User: How can a helical minibinder grip a site on bacterial Endonuclease IV that is mostly loops, with greasy side chains lying among charged and polar ones?

Target sequence: MSPFDRMKFGFSTFFFTRKPIREVIDEMISHNMRTIELSLEVPHMEGMNEDFVTRMAALREDGIDLSIHAPFLEVNSGSNHKEIRRFSRKRTRMAVDMAHKIGCNPVVLHPGYTFWMDKVKEEMERARAYFMRDLKDTVSYARKRNVKIALEQVPMPFFFFYDLPQFLDLLQAVPGLGMTLDIGHAYLTKRIKGIDDPEGAIIENLKEIGVEHVSHVHLHNNKGKRDDHLVLDGNIDIRRIMRFLDEEGYTGKVIVESHEMERLGIPVVLEKLKELLS

Starting binder: GIEEEMEKLIKEVIEASKNGTSFEFAKKNKDEILRIMKEYVGDKDSLKDIAEVLLKRIIALGEELKKKYDNYDAIFAELFLPLLYYVAAIF

Here is the predicted structure of the unmutated complex.
Amino acid sequence: MSPFDRMKFGFSTFFFTRKPIREVIDEMISHNMRTIELSLEVPHMEGMNEDFVTRMAALREDGIDLSIHAPFLEVNSGSNHKEIRRFSRKRTRMAVDMAHKIGCNPVVLHPGYTFWMDKVKEEMERARAYFMRDLKDTVSYARKRNVKIALEQVPMPFFFFYDLPQFLDLLQAVPGLGMTLDIGHAYLTKRIKGIDDPEGAIIENLKEIGVEHVSHVHLHNNKGKRDDHLVLDGNIDIRRIMRFLDEEGYTGKVIVESHEMERLGIPVVLEKLKELLS
Amino acid sequence: GIEEEMEKLIKEVIEASKNGTSFEFAKKNKDEILRIMKEYVGDKDSLKDIAEVLLKRIIALGEELKKKYDNYDAIFAELFLPLLYYVAAIF
Repeated sequence: MSPFDRMKFGFSTFFFTRKPIREVIDEMISHNMRTIELSLEVPHMEGMNEDFVTRMAALREDGIDLSIHAPFLEVNSGSNHKEIRRFSRKRTRMAVDMAHKIGCNPVVLHPGYTFWMDKVKEEMERARAYFMRDLKDTVSYARKRNVKIALEQVPMPFFFFYDLPQFLDLLQAVPGLGMTLDIGHAYLTKRIKGIDDPEGAIIENLKEIGVEHVSHVHLHNNKGKRDDHLVLDGNIDIRRIMRFLDEEGYTGKVIVESHEMERLGIPVVLEKLKELLS
Repeated sequence: GIEEEMEKLIKEVIEASKNGTSFEFAKKNKDEILRIMKEYVGDKDSLKDIAEVLLKRIIALGEELKKKYDNYDAIFAELFLPLLYYVAAIF
């Protein structure tokens, strides 16, 4: 049993690439997992049809807590190419529509990006403006459907929002937007910057932002060089960060994002998670 | 090692994109790109599956873009580079 019993610990379907999504969900439930993040991505996206949505709504009625991760591969709402922006918006709205039909929250969204950050200031500013406009429109679209958008930092600096300090101004500029705190991404960014106390720096950032703006948490571990998506076998003092979140009253979802679920099996990862949090 | 191969690959794609040839580069070197991506992700089999599907889809999209847009290579590069960076930094 987790010492953080006011939080809803769950698991992402993203890494289960070799099973149909329905089998993944059934297996998770068979291990008494009560919180699940549905990754609306290849290869599972085609299996997420109307029958699937009906089943997920029934599970929600039975007390299963659900969230949705919007598609992020092959999308960029900050692209300078309108064709890419239009496709990206369609993918994002599909995720919002699914969350609305199921009655679940939040929809996790990645920020836009540009690879021309060091070349032409006008191009970078235009791409960022496209992203900001699309984000505001997405939050408005989602709000009408009782769906919360929770933007996640992605730890590569060509993403417009790659580190926690950037969220302070962002959350003020986009009313109704929430944040997905990805612990692994935040740690990686601090380590790459050479910060001596990465967990302390993350906690300071969260104090400035305000934990009430943390709508969702992604939990995984790494060693500070790559985004390893481990559970126990990393360097992050996850308990220190989780204790801070608990002390500040976070009661939302905490989604484990680990390839070890498929590679090693669910029971192994559950034991690693129990040890990590104890 | 494989880290140097990935860095070299990313640099080659960036250089090709400046010349408008990133799509033809990806087509010509598809098998080597996939080998590098798979070796880089190591024992994360789910990520190998995703990388392979996406590389094939992105190349197929490049063929469609070439038919429709004069600036197809710039659009292609914007789809292809994130795949490589996801493999290098996040996968």

Reply: It needs to cover the nonpolar patches while leaving polar groups with partners or access to water. The structures and outcomes here all come from computer prediction, with nothing measured in a lab. Each variant is made from the best design so far, the template, and compared with it.

User: What does I90->M do in binder helix 4?

Reply: I90 rests against the target's M156 and D227. The mutation leaves predicted binding about the same, so I90 stays. Methionine also reaches target V154, P155 and H185, but touching more surface brings no evident benefit.

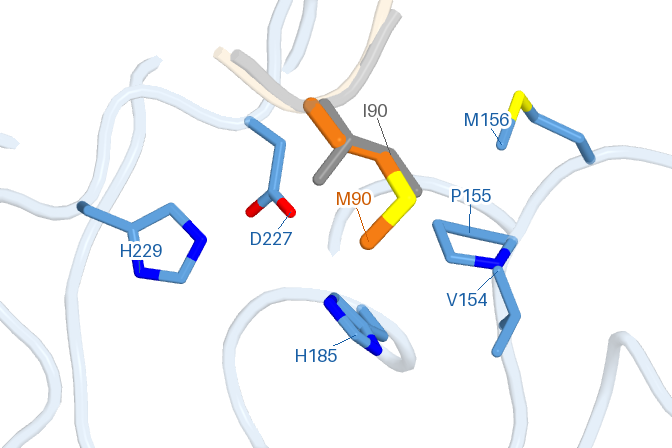
I90->M, with the old side chain gray, the new one orange, and target residues including M156 and D227 blue. These views use one predicted model apiece and draw its polar contacts as dashes; the discussion ignores those that don't recur across predictions.

User: And L54->Q, in helix 3?

Reply: L54 lies against target V42, L73 and E74. This variant is predicted to improve binding and becomes the template. Glutamine still touches L73 and hydrogen-bonds to E74, suggesting that an amide suits this acidic neighbour better than a hydrocarbon does. Elsewhere, binder E3 gains a salt bridge to target R226.

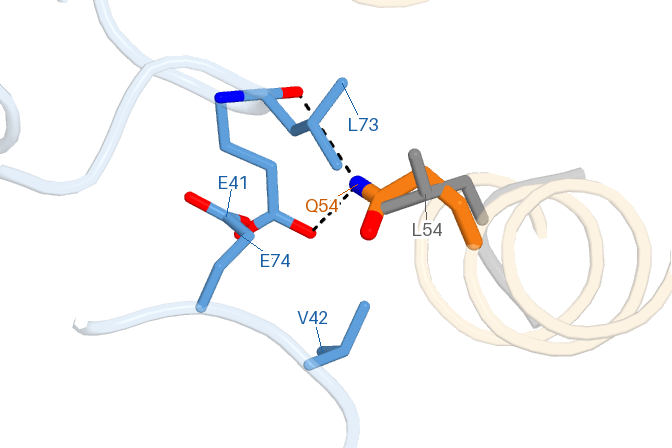
L54->Q beside target V42, L73 and E74.

User: What happens with E78->T?

Reply: In helix 4, E78 hydrogen-bonds to target N76 and S79, touches I84, and has a backbone hydrogen bond with Y113. Threonine comes out behind in the prediction, so E78 stays. The new residue only grazes target H81, I84 and Y113, and is probably too short to sustain the polar network.

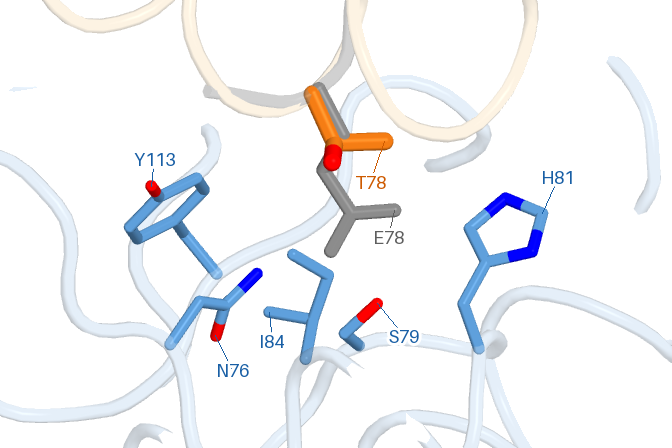
E78->T among target N76, S79, H81, I84 and Y113.

User: How about L81->M on the same helix?

Reply: L81 leans on the target's F115. The prediction is essentially unchanged, and leucine is retained. Methionine meets the same ring, so either nonpolar side chain seems adequate.

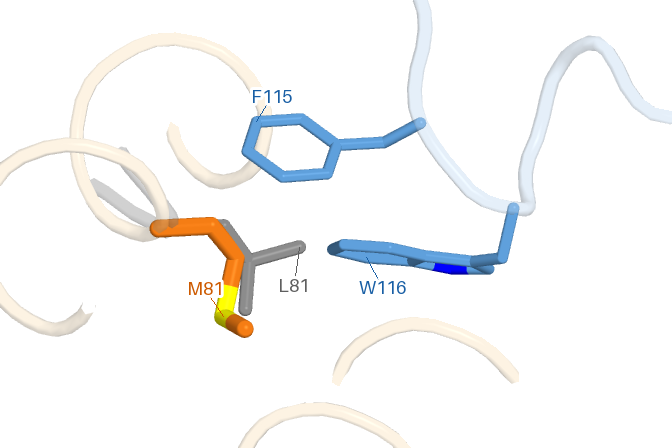
L81->M near target F115 and W116.

User: What about Y40->S in helix 2?

Reply: Y40 lies against target R226 and hydrogen-bonds to it. The variant comes out level and is not carried forward. With serine there is a backbone hydrogen bond to R226, so the ring appears dispensable. Binder Q54 also loses its hydrogen bond to target E74 as binder I58 comes into contact there, a caution against crediting that bond alone for glutamine's advantage.

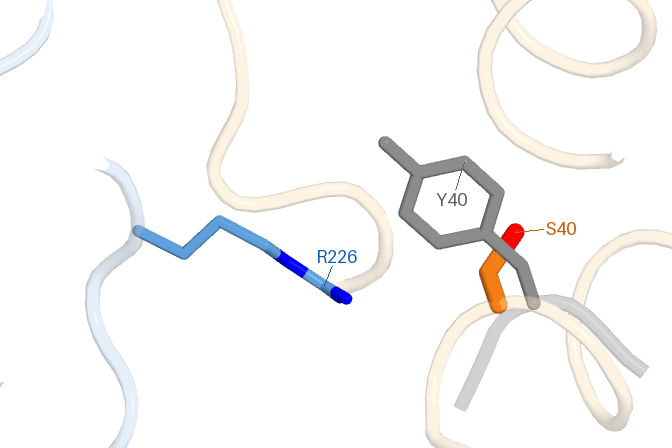
Y40->S beside target R226.

User: And K38->L, also in helix 2?

Reply: K38 has no persistent contact with the target. Predicted binding holds steady, and the template stands. Leucine finds no lasting partner either, which probably explains the indifference.

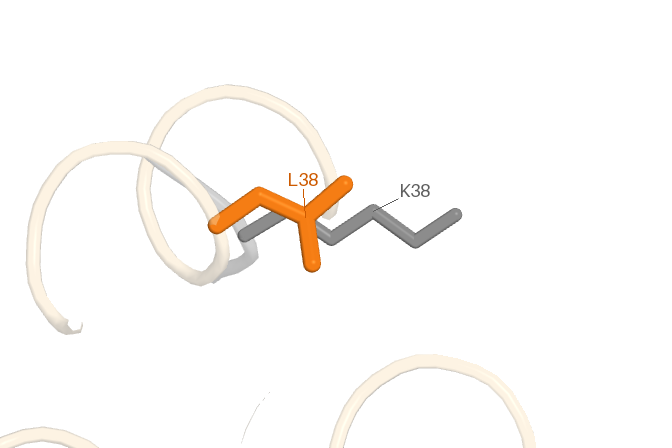
K38->L, with no target residue near enough to draw.

User: How does E3->Q fare?

Reply: E3, in helix 1, makes that salt bridge to target R226. The mutation is neutral in the prediction, so E3 remains. Glutamine hydrogen-bonds to the same arginine, implying that the charge is not essential.

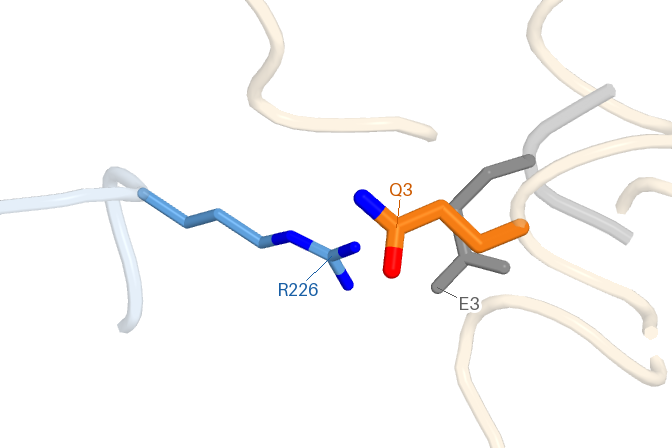
E3->Q next to target R226.

User: What does A89->I do?

Reply: A89, near the end of helix 4, only brushes target R226 and D227. The variant roughly ties with the template and is set aside. Isoleucine reaches target M156, and its backbone hydrogen-bonds to that of D227. Other contacts shift, including the loss of binder L79's with target I84, so gains and losses may cancel.

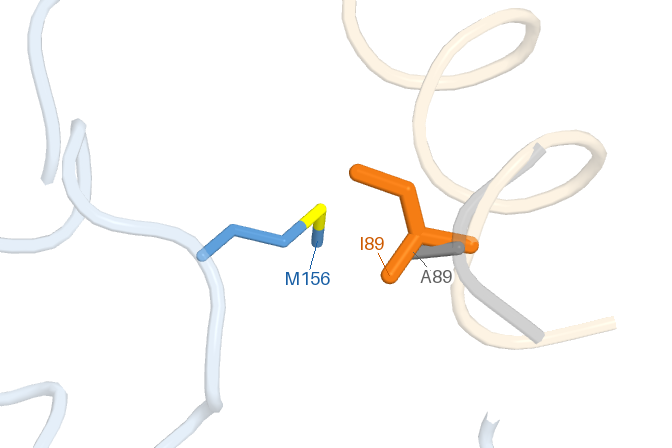
A89->I beside target M156.

User: And A89->Y?

Reply: It replaces the same lightly engaged alanine. Tyrosine comes out ahead in the prediction and joins Q54 in the template. It lies against target M156, while binder E78 gains contact with target H81 and binder E3 loses its salt bridge. Since isoleucine also reaches M156, that contact alone is no explanation. A broad aromatic ring may fit the methionine better than a branched chain does.

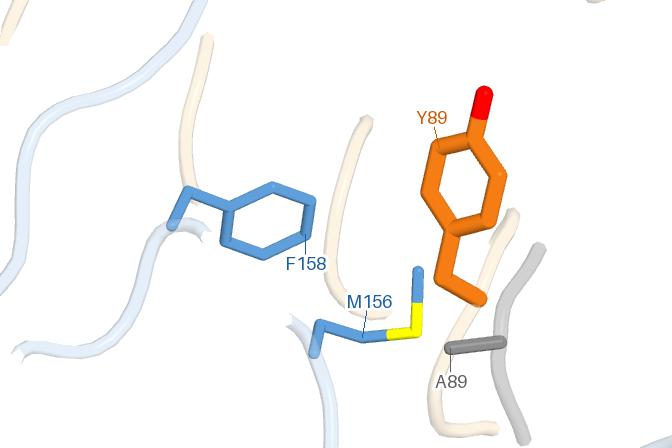
A89->Y with target M156 and F158.

User: What is the effect of D45->P?

Reply: D45 starts helix 3 and, in this template, just skims target R18. Predicted binding is much the same, so aspartate stays. Proline skims R18 too, and is plausibly tolerated because a helix's first turn does not need its backbone NH.

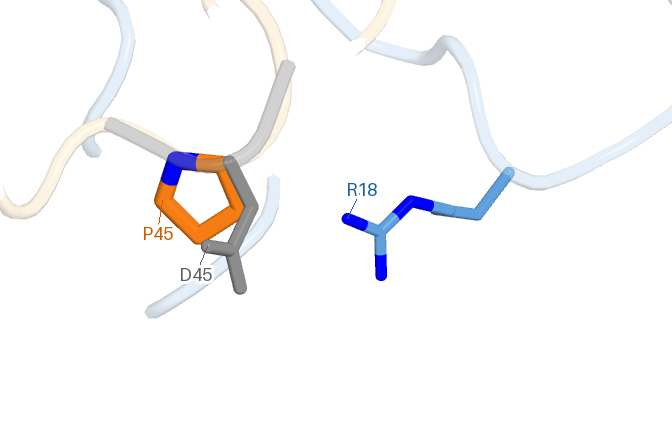
D45->P near target R18.

User: How about I50->M, further along helix 3?

Reply: I50 nestles against target F14 and T17. Methionine is predicted to impair binding and is dropped. It keeps F14 and reaches target L73 but leaves T17, and binder D49 loses its hydrogen bond to T17 as well. The longer, more flexible chain may seat this helix less well.

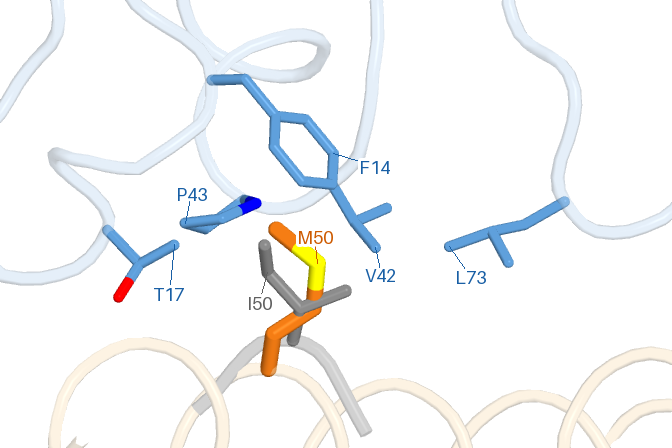
I50->M among target F14, T17 and L73.

User: What about I50->N?

Reply: The starting point is again isoleucine against target F14 and T17. This variant falls behind in the prediction, so I50 stays. Asparagine keeps T17 but loses F14, and binder D49's hydrogen bond again disappears. Together, the two variants suggest that isoleucine's branched, nonpolar shape serves to engage F14 and T17 at once.

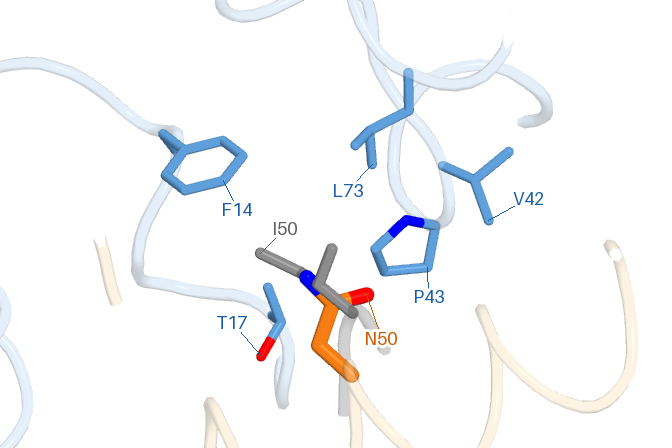
I50->N among target F14, T17 and L73.

User: What happens with K44->N?

Reply: K44, in the loop before helix 3, touches target H259. The mutation is predicted to impair binding, and lysine is kept. Asparagine still touches H259, and binder S46 gains a hydrogen bond to the backbone of target F15, so the contacts do not explain the result.

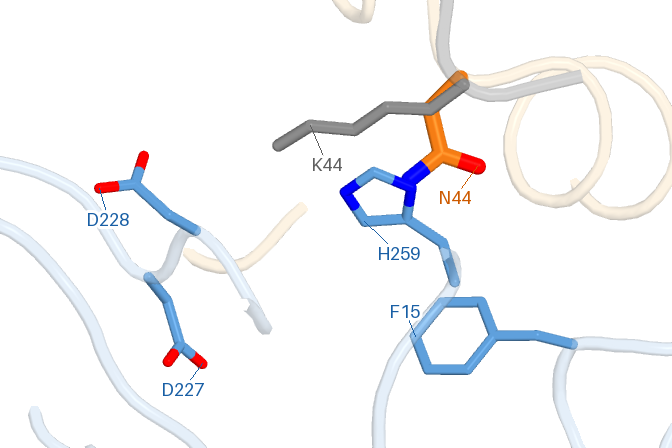
K44->N with target F15, D227, D228 and H259.

User: And I75->L in helix 4?

Reply: I75 sits against E83 and I84 on a target helix. Leucine is predicted to improve binding and enters the template. It keeps those neighbours and adds target H81, which now also touches binder A74 and hydrogen-bonds to binder E78. Moving the side-chain branch outward may let this stretch settle around the histidine.

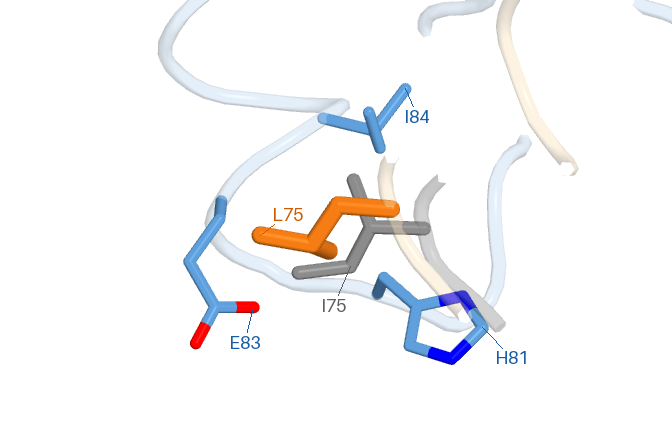
I75->L beside target H81, E83 and I84.

User: Which design is best overall?

Reply: The one carrying L54->Q + A89->Y + I75->L. It comes out far ahead of the starting binder in the prediction, with a confidently modelled interface.

Final binder: GIEEEMEKLIKEVIEASKNGTSFEFAKKNKDEILRIMKEYVGDKDSLKDIAEVQLKRIIALGEELKKKYDNYDALFAELFLPLLYYVAYIF

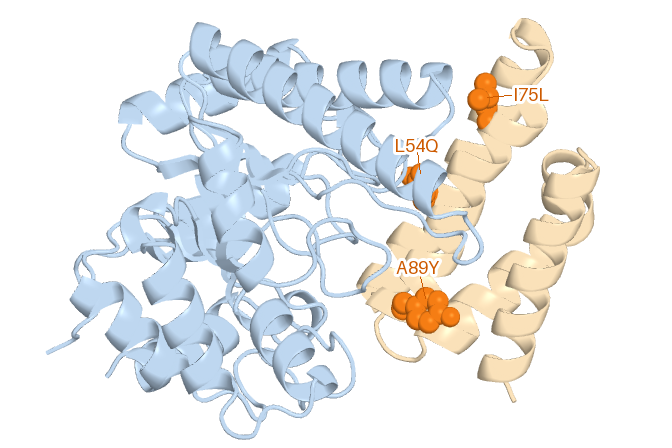
The final complex, with the target pale blue, the binder pale orange, and the side chains from L54->Q + A89->Y + I75->L as orange spheres.

User: So what does this target want from a binder?

Reply: The predictions favor an interface carried by binder helices 3 and 4. On helix 3, they prefer branched, nonpolar I50 against target F14 and T17, and polar Q54 beside target E74. On helix 4, they prefer L75 against target H81, E83 and I84, a long hydrogen-bonding E78 toward target S79 and H81, and aromatic Y89 over target M156 and F158.

In the model, binder P82, Y85 and Y86 also cover the target's aromatic loops, while binder D49 and R57 pair with target R18 and E74 respectively, though no variant tests those positions.

The predictions argue against shortening binder E78 to threonine, putting methionine or asparagine at 50, or replacing K44 with asparagine. The substitutions tried at binder positions 3, 38, 40, 45, 81 and 90 make little difference. What they favor is a side chain whose shape and polarity match its patch, since extra contact alone does not reliably improve predicted binding.